A histidine on the first strand of this RelE/ParE family toxin, from a type II toxin-antitoxin system, stood out among the leucines and isoleucine next to it. That strand and the nearby helices formed the site for a nanobody.

Target: MFHLLIEQEQVDKINSFDEKSRRITKEKLLSLRENPYPGKRGDKEKLCLKDGYVLYRLHIGRTWTAFYRIYDEDKAVKILDVMPIEQAHKKYGHFRSFSE

Starting nanobody: EVQLVESGGGLVQPGGSLRLSCAASGFTVSRYTIAWFRQAPGKEREGVSGILGGGLFTYYADSVKGRFTISSDNAKNTVYLQMNSLRPEDTAVYYCARSDKLLLDSLYERLYDYWGKGTLVTVSS

This is the structural model for those sequences.
């Protein structure tokens, strides 16, 4: 299983969510322990950024998106950002155009 | 200075209950991952339970799920471990620890950086 780490600002942000959003976010983030890589479900995506930097995206319900990195050698996942889907598209949308 | 002080250990009969306290100073417990570990005589130290974000994430070793509950009182800067339905195999020195990493579910002791001195729990008839 992968060890999950999170940025402090995201802990504070998730704590500020309404109860339903907090519960769904917690469940989805914890699912990354078993398999953080994209698969048949379509809820996870690999994003290839400039200079080959790799970032992953997890859909949380219909409202939220989490961005994370995988450190496979350490068997670790670091959750970097959790935001509404609209903000995610604005901030990271142009990086999805190329995954090769 | 970061300090963690455990208390609440003692002698209890099988089936009994105890509540352990981890009083923290030098940092705010709700902003870190805090966990309980235990070491029985002749055994390696093992993870018991952990808490992050003032209770946003809690997790338990399989051996204690349903019997132990971790919680925090942020006003007292203290983390608790409520231990119910105690068994002789729960006999151990219990340690409170803090990680510099914000861990959601890991009980690997090498990921924890600050440790209390421990409190002894003895479960015996």
């Amino acid at each position: 299983m992968f060890h999950l780490l999170i940025e402090q600002e995201q802990v504070d942000k998730i704590n500020s969510f309404d109860e339903k959003s907090r519960r769904i976010t917690k469940e989805k983030l914890l699912s990354l322990r078993e398999n953080p890589y994209p698969g048949k479900r379509g809820d996870k995506e690999k994003l290839c950024l400039k200079d080959g930097y790799v970032l992953y995206r997890l859909h949380i319900g219909r409202t939220w998106t989490a961005f994370y990195r995988i450190y496979d050698e350490d068997k670790a996942v670091k959750i970097l950002d959790v935001m509404p889907i609209e903000q995610a598209h604005k901030k990271y949308g142009h990086f999805r155009s190329f995954s090769e | 200075e970061v300090q963690l002080v455990e208390s609440g250990g003692g002698l209890v009969q099988p089936g009994g209950s105890l509540r352990l306290s981890c009083a923290a100073s030098g940092f705010t417990v709700s902003r870190y991952t805090i966990a309980w570990f235990r070491q029985a005589p002749g055994k390696e130290r093992e993870g018991v339970s952990g808490i992050l974000g003032g209770g946003l994430f809690t997790y338990y070793a399989d051996s204690v799920k349903g019997r132990f509950t971790i919680s925090s009182d942020n006003a007292k800067n203290t983390v608790y471990l409520q231990m119910n339905s105690l068994r002789p195999e729960d006999t151990a020195v219990y340690y409170c620890a803090r990680s510099d990493k914000l861990l959601l579910d890991s009980l690997y002791e090498r990921l924890y950086d600050y440790w209390g001195k421990g409190t002894l729990v003895t479960v015996s008839s």

All structures and outcomes here came from model predictions, not experiments. Numbering runs sequentially along each chain, with no antibody scheme applied.

The nanobody's CDR3 lay along the target strand from His3 to Ile6, while CDR1 and CDR2 met the helices. Each round made one change to the parent, meaning the best design up to that point.

## Round 1: Tyr108

The first change was tyrosine 108 to glycine, in CDR3, where the ring had rested against target His3. With glycine in the binder, predicted affinity fell. The model could not place the variant confidently, though losing the ring's cover over the histidine was a plausible cost.

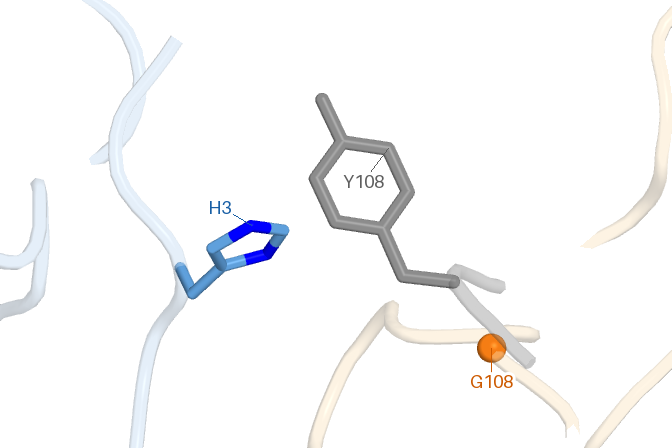
Tyrosine 108 to glycine by target His3, with the old side chain gray, the new residue orange and the target blue. Each close-up shows one of several predicted models, with close polar atoms joined by dashes; a bond that most other predictions lack is treated as absent in the text.

## Round 2: Gly53

Glycine 53 to asparagine altered a CDR2 residue whose backbone hydrogen-bonded to target Asn15. The computed verdict was a loss. No reliable pose emerged. Glycine fits tight spaces and unusual backbone angles, so a side chain may have crowded this approach to the helix.

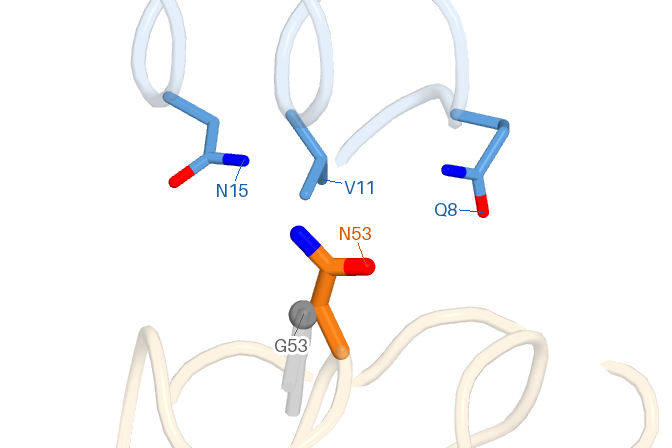
Glycine 53 to asparagine, with target Gln8, Val11 and Asn15.

## Round 3: Leu104

Next came leucine 104 to lysine. This CDR3 leucine made a backbone hydrogen bond with target Leu4 and packed against Leu4, Leu5, Ile6 and Leu30. The model said lysine greatly weakened the interface. It found no convincing arrangement, probably because burying a charge among those hydrophobic residues is costly.

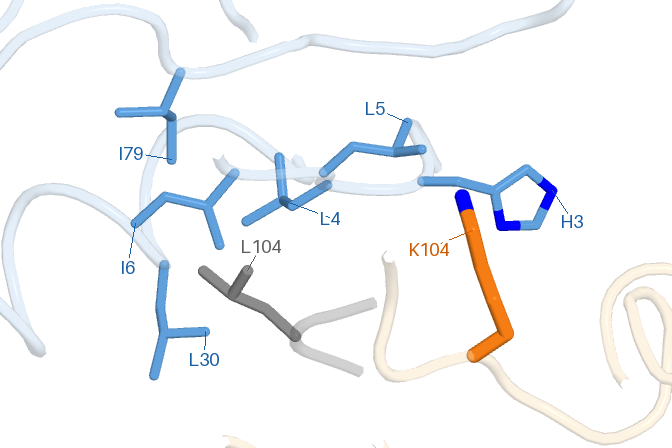
Leucine 104 to lysine, laid onto the parent's pose, with target Leu4, Leu5, Ile6 and Leu30.

## Round 4: Arg31

Arginine 31 to leucine replaced a CDR1 residue that leaned on target Gln8 and formed a salt bridge with Asp12. The variant was predicted to be less able to bind. Its position on the target was uncertain, but leucine cannot pair with aspartate, and this polar patch likely preferred the charge.

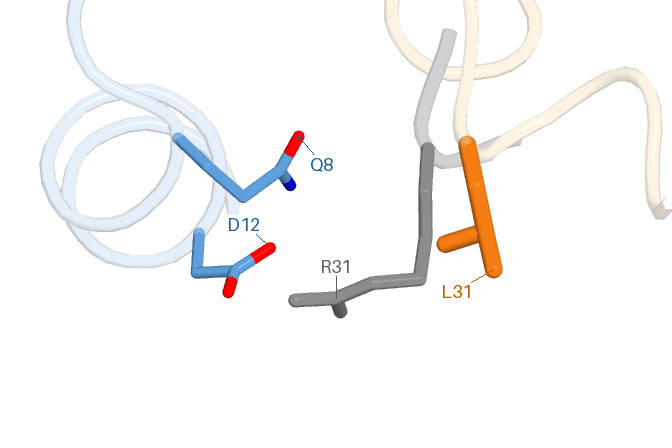
Arginine 31 to leucine, with target Gln8 and Asp12.

## Round 5: Leu52

Leucine 52 to methionine changed a CDR2 side chain that only grazed target Ile6 and Val11. Compared with the parent, the variant showed a gain in predicted affinity, and it became the new parent.

Met52 settled against Val11, although binder Leu104 lost its contact with target Leu5. The longer, unbranched chain apparently reached a hydrophobic surface that leucine had fallen short of.

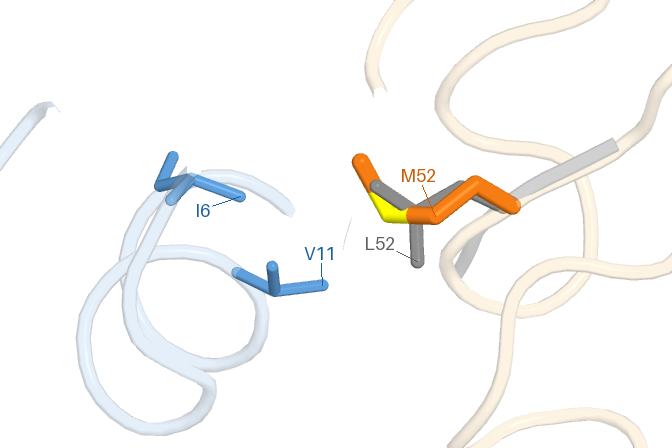
Leucine 52 to methionine, with target Ile6 and Val11.

## Round 6: Leu102

Leucine 102 to valine shortened a CDR3 residue that paired backbones with target Ile6 and packed on Ile6 and Gln8. The binder bearing valine was expected to stick less well than the parent.

Val102 kept those contacts and added Val11, and binder Asp105 picked up target His3. However, binder Leu56 lost its packing against Val11, Arg22 and Lys26. A small shift in the pose may have loosened CDR2.

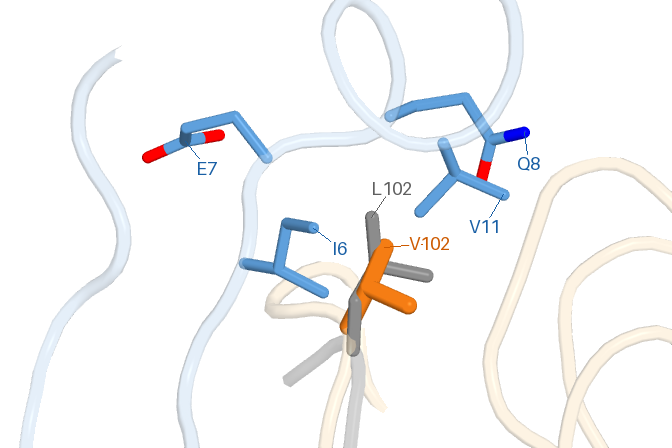
Leucine 102 to valine, with target Ile6, Gln8 and Val11.

## Round 7: Leu56

The change here was leucine 56 to isoleucine. This CDR2 leucine nestled among target Val11, Ile14, Asn15, Arg22 and Lys26, with its backbone hydrogen-bonded to Lys26. Putting isoleucine there made predicted affinity drop sharply, and no trustworthy pose remained. Since the two residues are isomers, shape was the likely problem: isoleucine branches closer to the backbone.

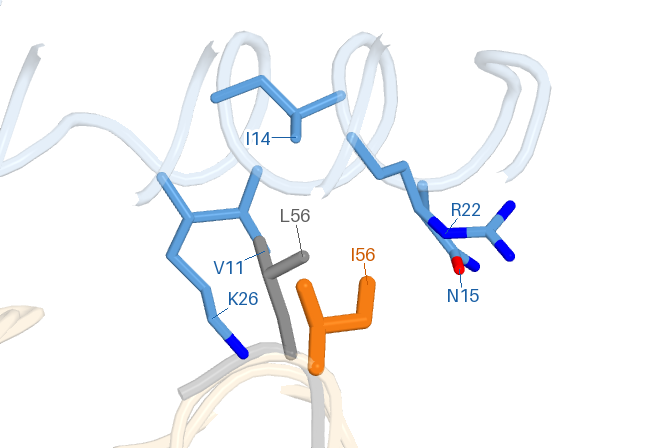
Leucine 56 to isoleucine, with target Val11, Ile14, Asn15, Arg22 and Lys26.

## Round 8: Leu104

Leucine 104 to valine trimmed the side chain that now touched target Leu4, Ile6 and Leu30. The model judged it a loss.

Val104 retained the backbone bond and packing with Leu4 but no longer reached Ile6 or Leu30, while binder Met52 gained contact with Ile6. Together with the lysine result, this suggested that the pocket needed reach as well as hydrophobicity.

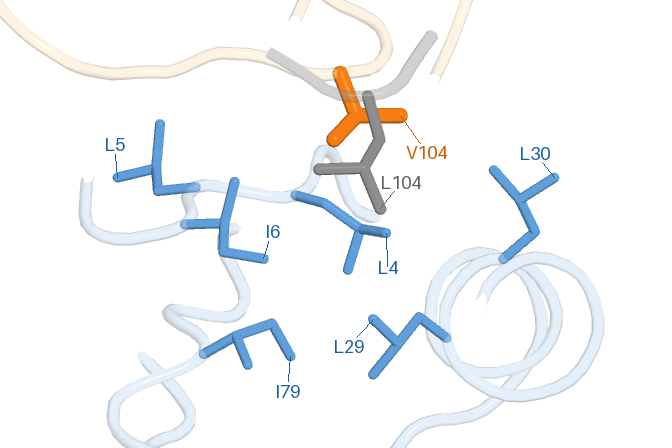
Leucine 104 to valine, with target Leu4, Ile6 and Leu30.

## Round 9: Leu103

Leucine 103 to arginine replaced a CDR3 residue whose only partner was target Leu5. According to the model, the interface became much weaker. The variant had no dependable placement. A long, charged side chain was presumably a poor substitute in a leucine-to-leucine contact.

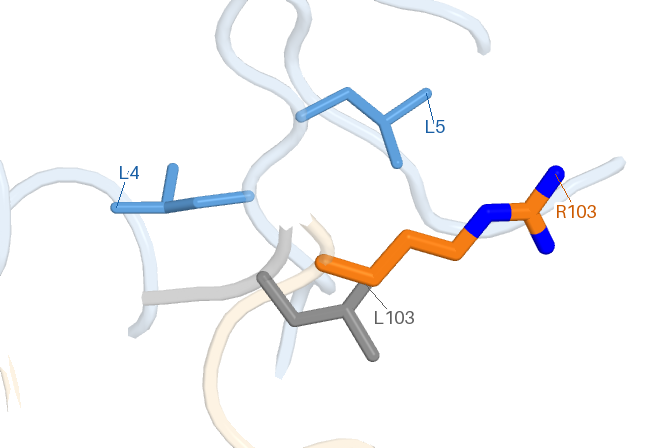
Leucine 103 to arginine, with target Leu4 and Leu5.

## Round 10: Asp105

Aspartate 105 to asparagine neutralized a CDR3 residue that lay against target Leu30 and Arg33 and formed a salt bridge with the arginine. This variant was predicted to be far better able to bind, and it was carried forward with Met52.

Asn105 gave up those contacts, hydrogen-bonded to the backbone of target Phe2 and Leu4, and packed on Leu4. Binder Ser106 also regained packing against target His3. An amide can both donate and accept hydrogen bonds, whereas a carboxylate only accepts. Satisfying the strand's edge was probably worth more than the salt bridge.

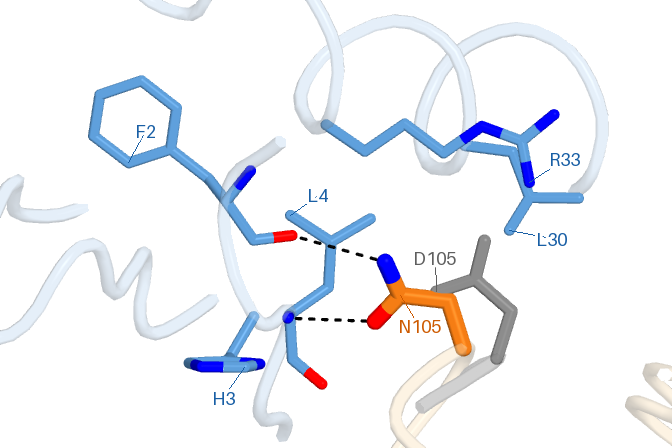
Aspartate 105 to asparagine, with target Phe2, Leu4, Leu30 and Arg33.

## Round 11: Leu102

Leucine 102 to glutamate introduced a charge where the binder paired with the backbone of target Ile6 and touched Ile6 and Gln8. Against the parent, it showed a large loss of computed affinity. The pose was unresolved. A carboxylate likely suited neither the hydrophobic Ile6 nor the neighboring acidic Glu7, and the valine result suggested that leucine's shape mattered too.

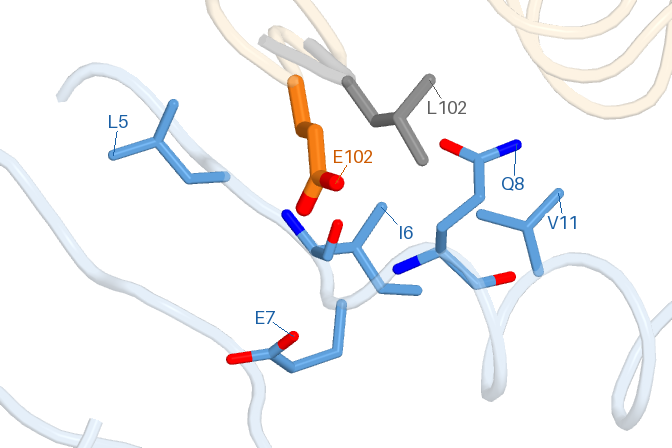
Leucine 102 to glutamate, with target Ile6, Glu7 and Gln8.

## Round 12: Ser106

Serine 106 to lysine changed a CDR3 residue that touched and hydrogen-bonded to target His3. The lysine-bearing binder was predicted to hold the target far less well than the parent, and it could not be docked with confidence. Lysine was probably too long to reproduce the hydroxyl's close-range bond.

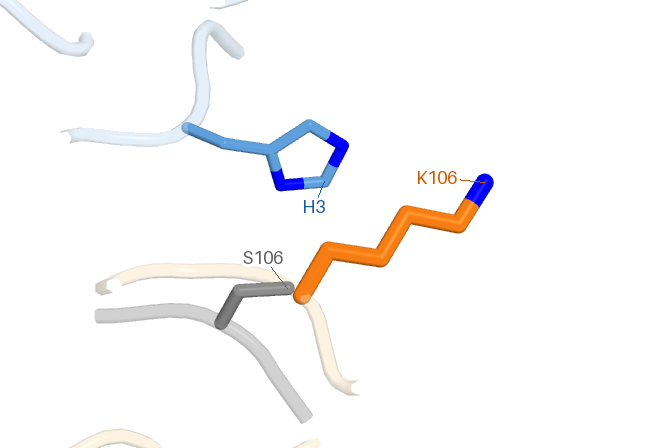
Serine 106 to lysine, with target His3.

## Round 13: Leu103

Leucine 103 to valine put a smaller hydrophobic residue where the leucine met target Leu5. With valine in place, predicted affinity fell steeply.

Val103 still touched Leu5, and binder Leu104 regained that contact too, so the contacts did not explain the drop. With arginine also faring badly, the position seemed to need more than a generically hydrophobic or large residue.

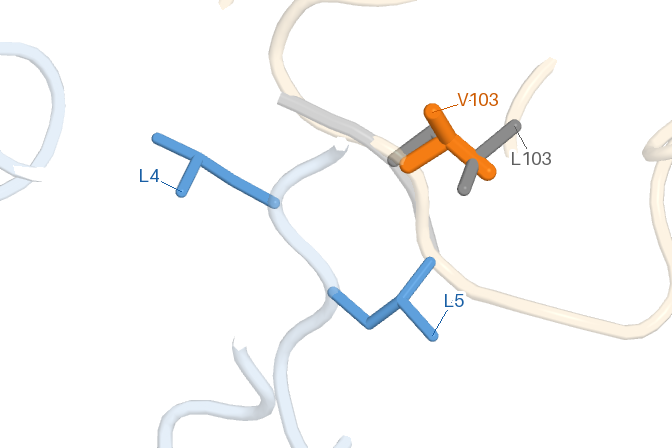
Leucine 103 to valine, with target Leu4 and Leu5.

## Round 14: Leu104

Leucine 104 to methionine altered the residue anchored to the backbone of target Leu4 and packed against Leu4, Ile6 and Leu30. The modelled verdict was a gain, so Met104 joined Met52 and Asn105 in the parent.

Methionine kept all those contacts and extended to target Leu29. That fitted the pattern at this position: valine seemed too short, lysine was long but charged, and methionine offered length without charge.

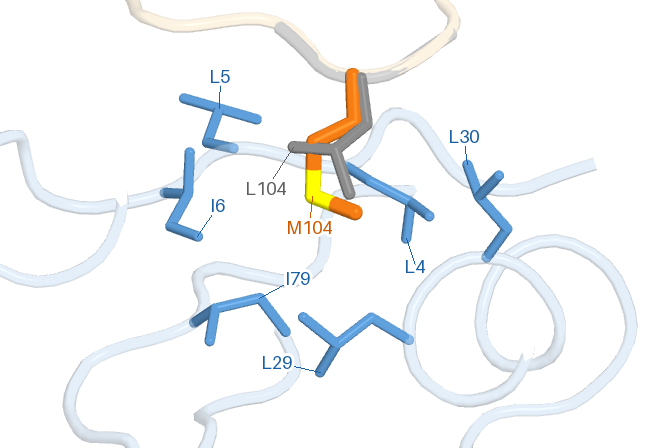
Leucine 104 to methionine, with target Leu4, Ile6, Leu29 and Leu30.

## Round 15: Gly54

Glycine 54 to asparagine added a side chain at a CDR2 position with no consistent target contact. The model said binding stayed about the same, and the parent was kept. Asn54 found no lasting partner either, which probably explained why it was tolerated when the same change at position 53 was not.

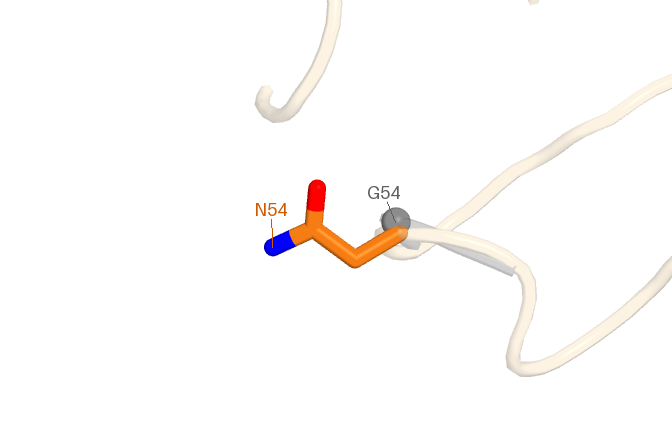
Glycine 54 to asparagine, with no target residue close enough to draw.

## Round 16: Asn105

Asparagine 105 to tyrosine replaced the residue that hydrogen-bonded to the backbone of target Phe2 and Leu4 and packed on Leu4. The variant was expected to be less able to bind.

Tyr105 had a backbone bond to Leu4 and touched Leu4 and Arg33, but the Phe2 bond was gone. Binder Gly53 also lost its bond to target Asn15, and binder Met104 came away from Leu30. The ring apparently could not do the amide's job and may have nudged the binder out of position.

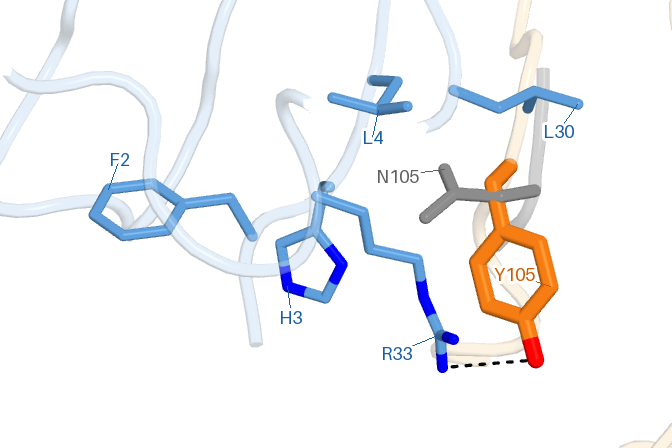
Asparagine 105 to tyrosine, with target Phe2, Leu4 and Arg33.

## Round 17: Tyr32

Tyrosine 32 to asparagine removed a CDR1 ring that had no stable contact with the target. Compared with the parent, predicted affinity was essentially unchanged, and the change was not kept. Asn32 made no regular contact either, so this position seemed to contribute little directly.

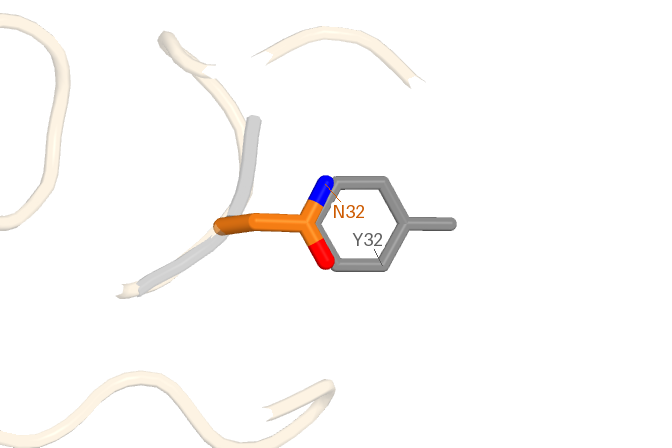
Tyrosine 32 to asparagine, with no target residue near enough to show.

## The resulting design

The best design was the round 14 variant, combining leucine 52 to methionine, leucine 104 to methionine and aspartate 105 to asparagine. It was predicted to bind far better than the starting nanobody, with a confidently modelled interface.

Final nanobody: EVQLVESGGGLVQPGGSLRLSCAASGFTVSRYTIAWFRQAPGKEREGVSGIMGGGLFTYYADSVKGRFTISSDNAKNTVYLQMNSLRPEDTAVYYCARSDKLLMNSLYERLYDYWGKGTLVTVSS

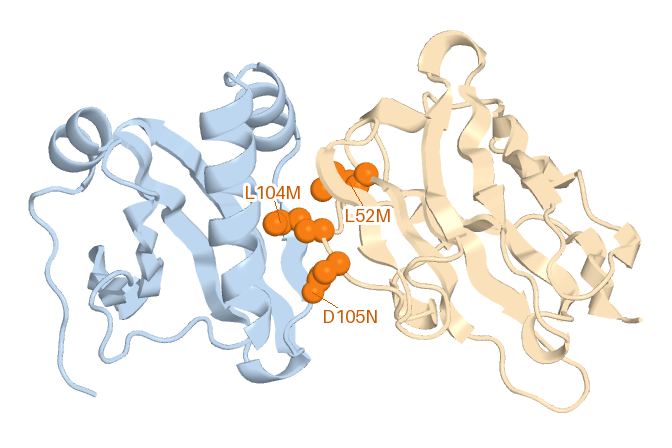
The final complex, with the target pale blue, the binder pale orange and the changed side chains as orange spheres.

## What this target wanted

The predictions favored a CDR3 that paired with the target's first strand, through backbone bonds from binder 102 to Ile6 and from 104 to Leu4. Leucine was preferred at 102 and 103, and a long, uncharged methionine at 104 to reach target Leu29 and Leu30. At 105, an amide bonding to the target backbone beat both a salt bridge and an aromatic ring. Target His3 was best served by the small Ser106 and the ring of Tyr108.

Against the helices, the model favored binder Arg31 opposite Asp12, methionine at 52 against Ile6 and Val11, glycine at 53 beside Asn15, and leucine at 56 in its pocket. Positions 32 and 54 tolerated asparagine without benefit.

The changes to avoid, by these predictions, were the charges tried at 102, 103, 104 and 106, and swaps to valine or isoleucine at the contacting leucines 56, 102, 103 and 104. Those swaps looked conservative, yet each lowered predicted affinity.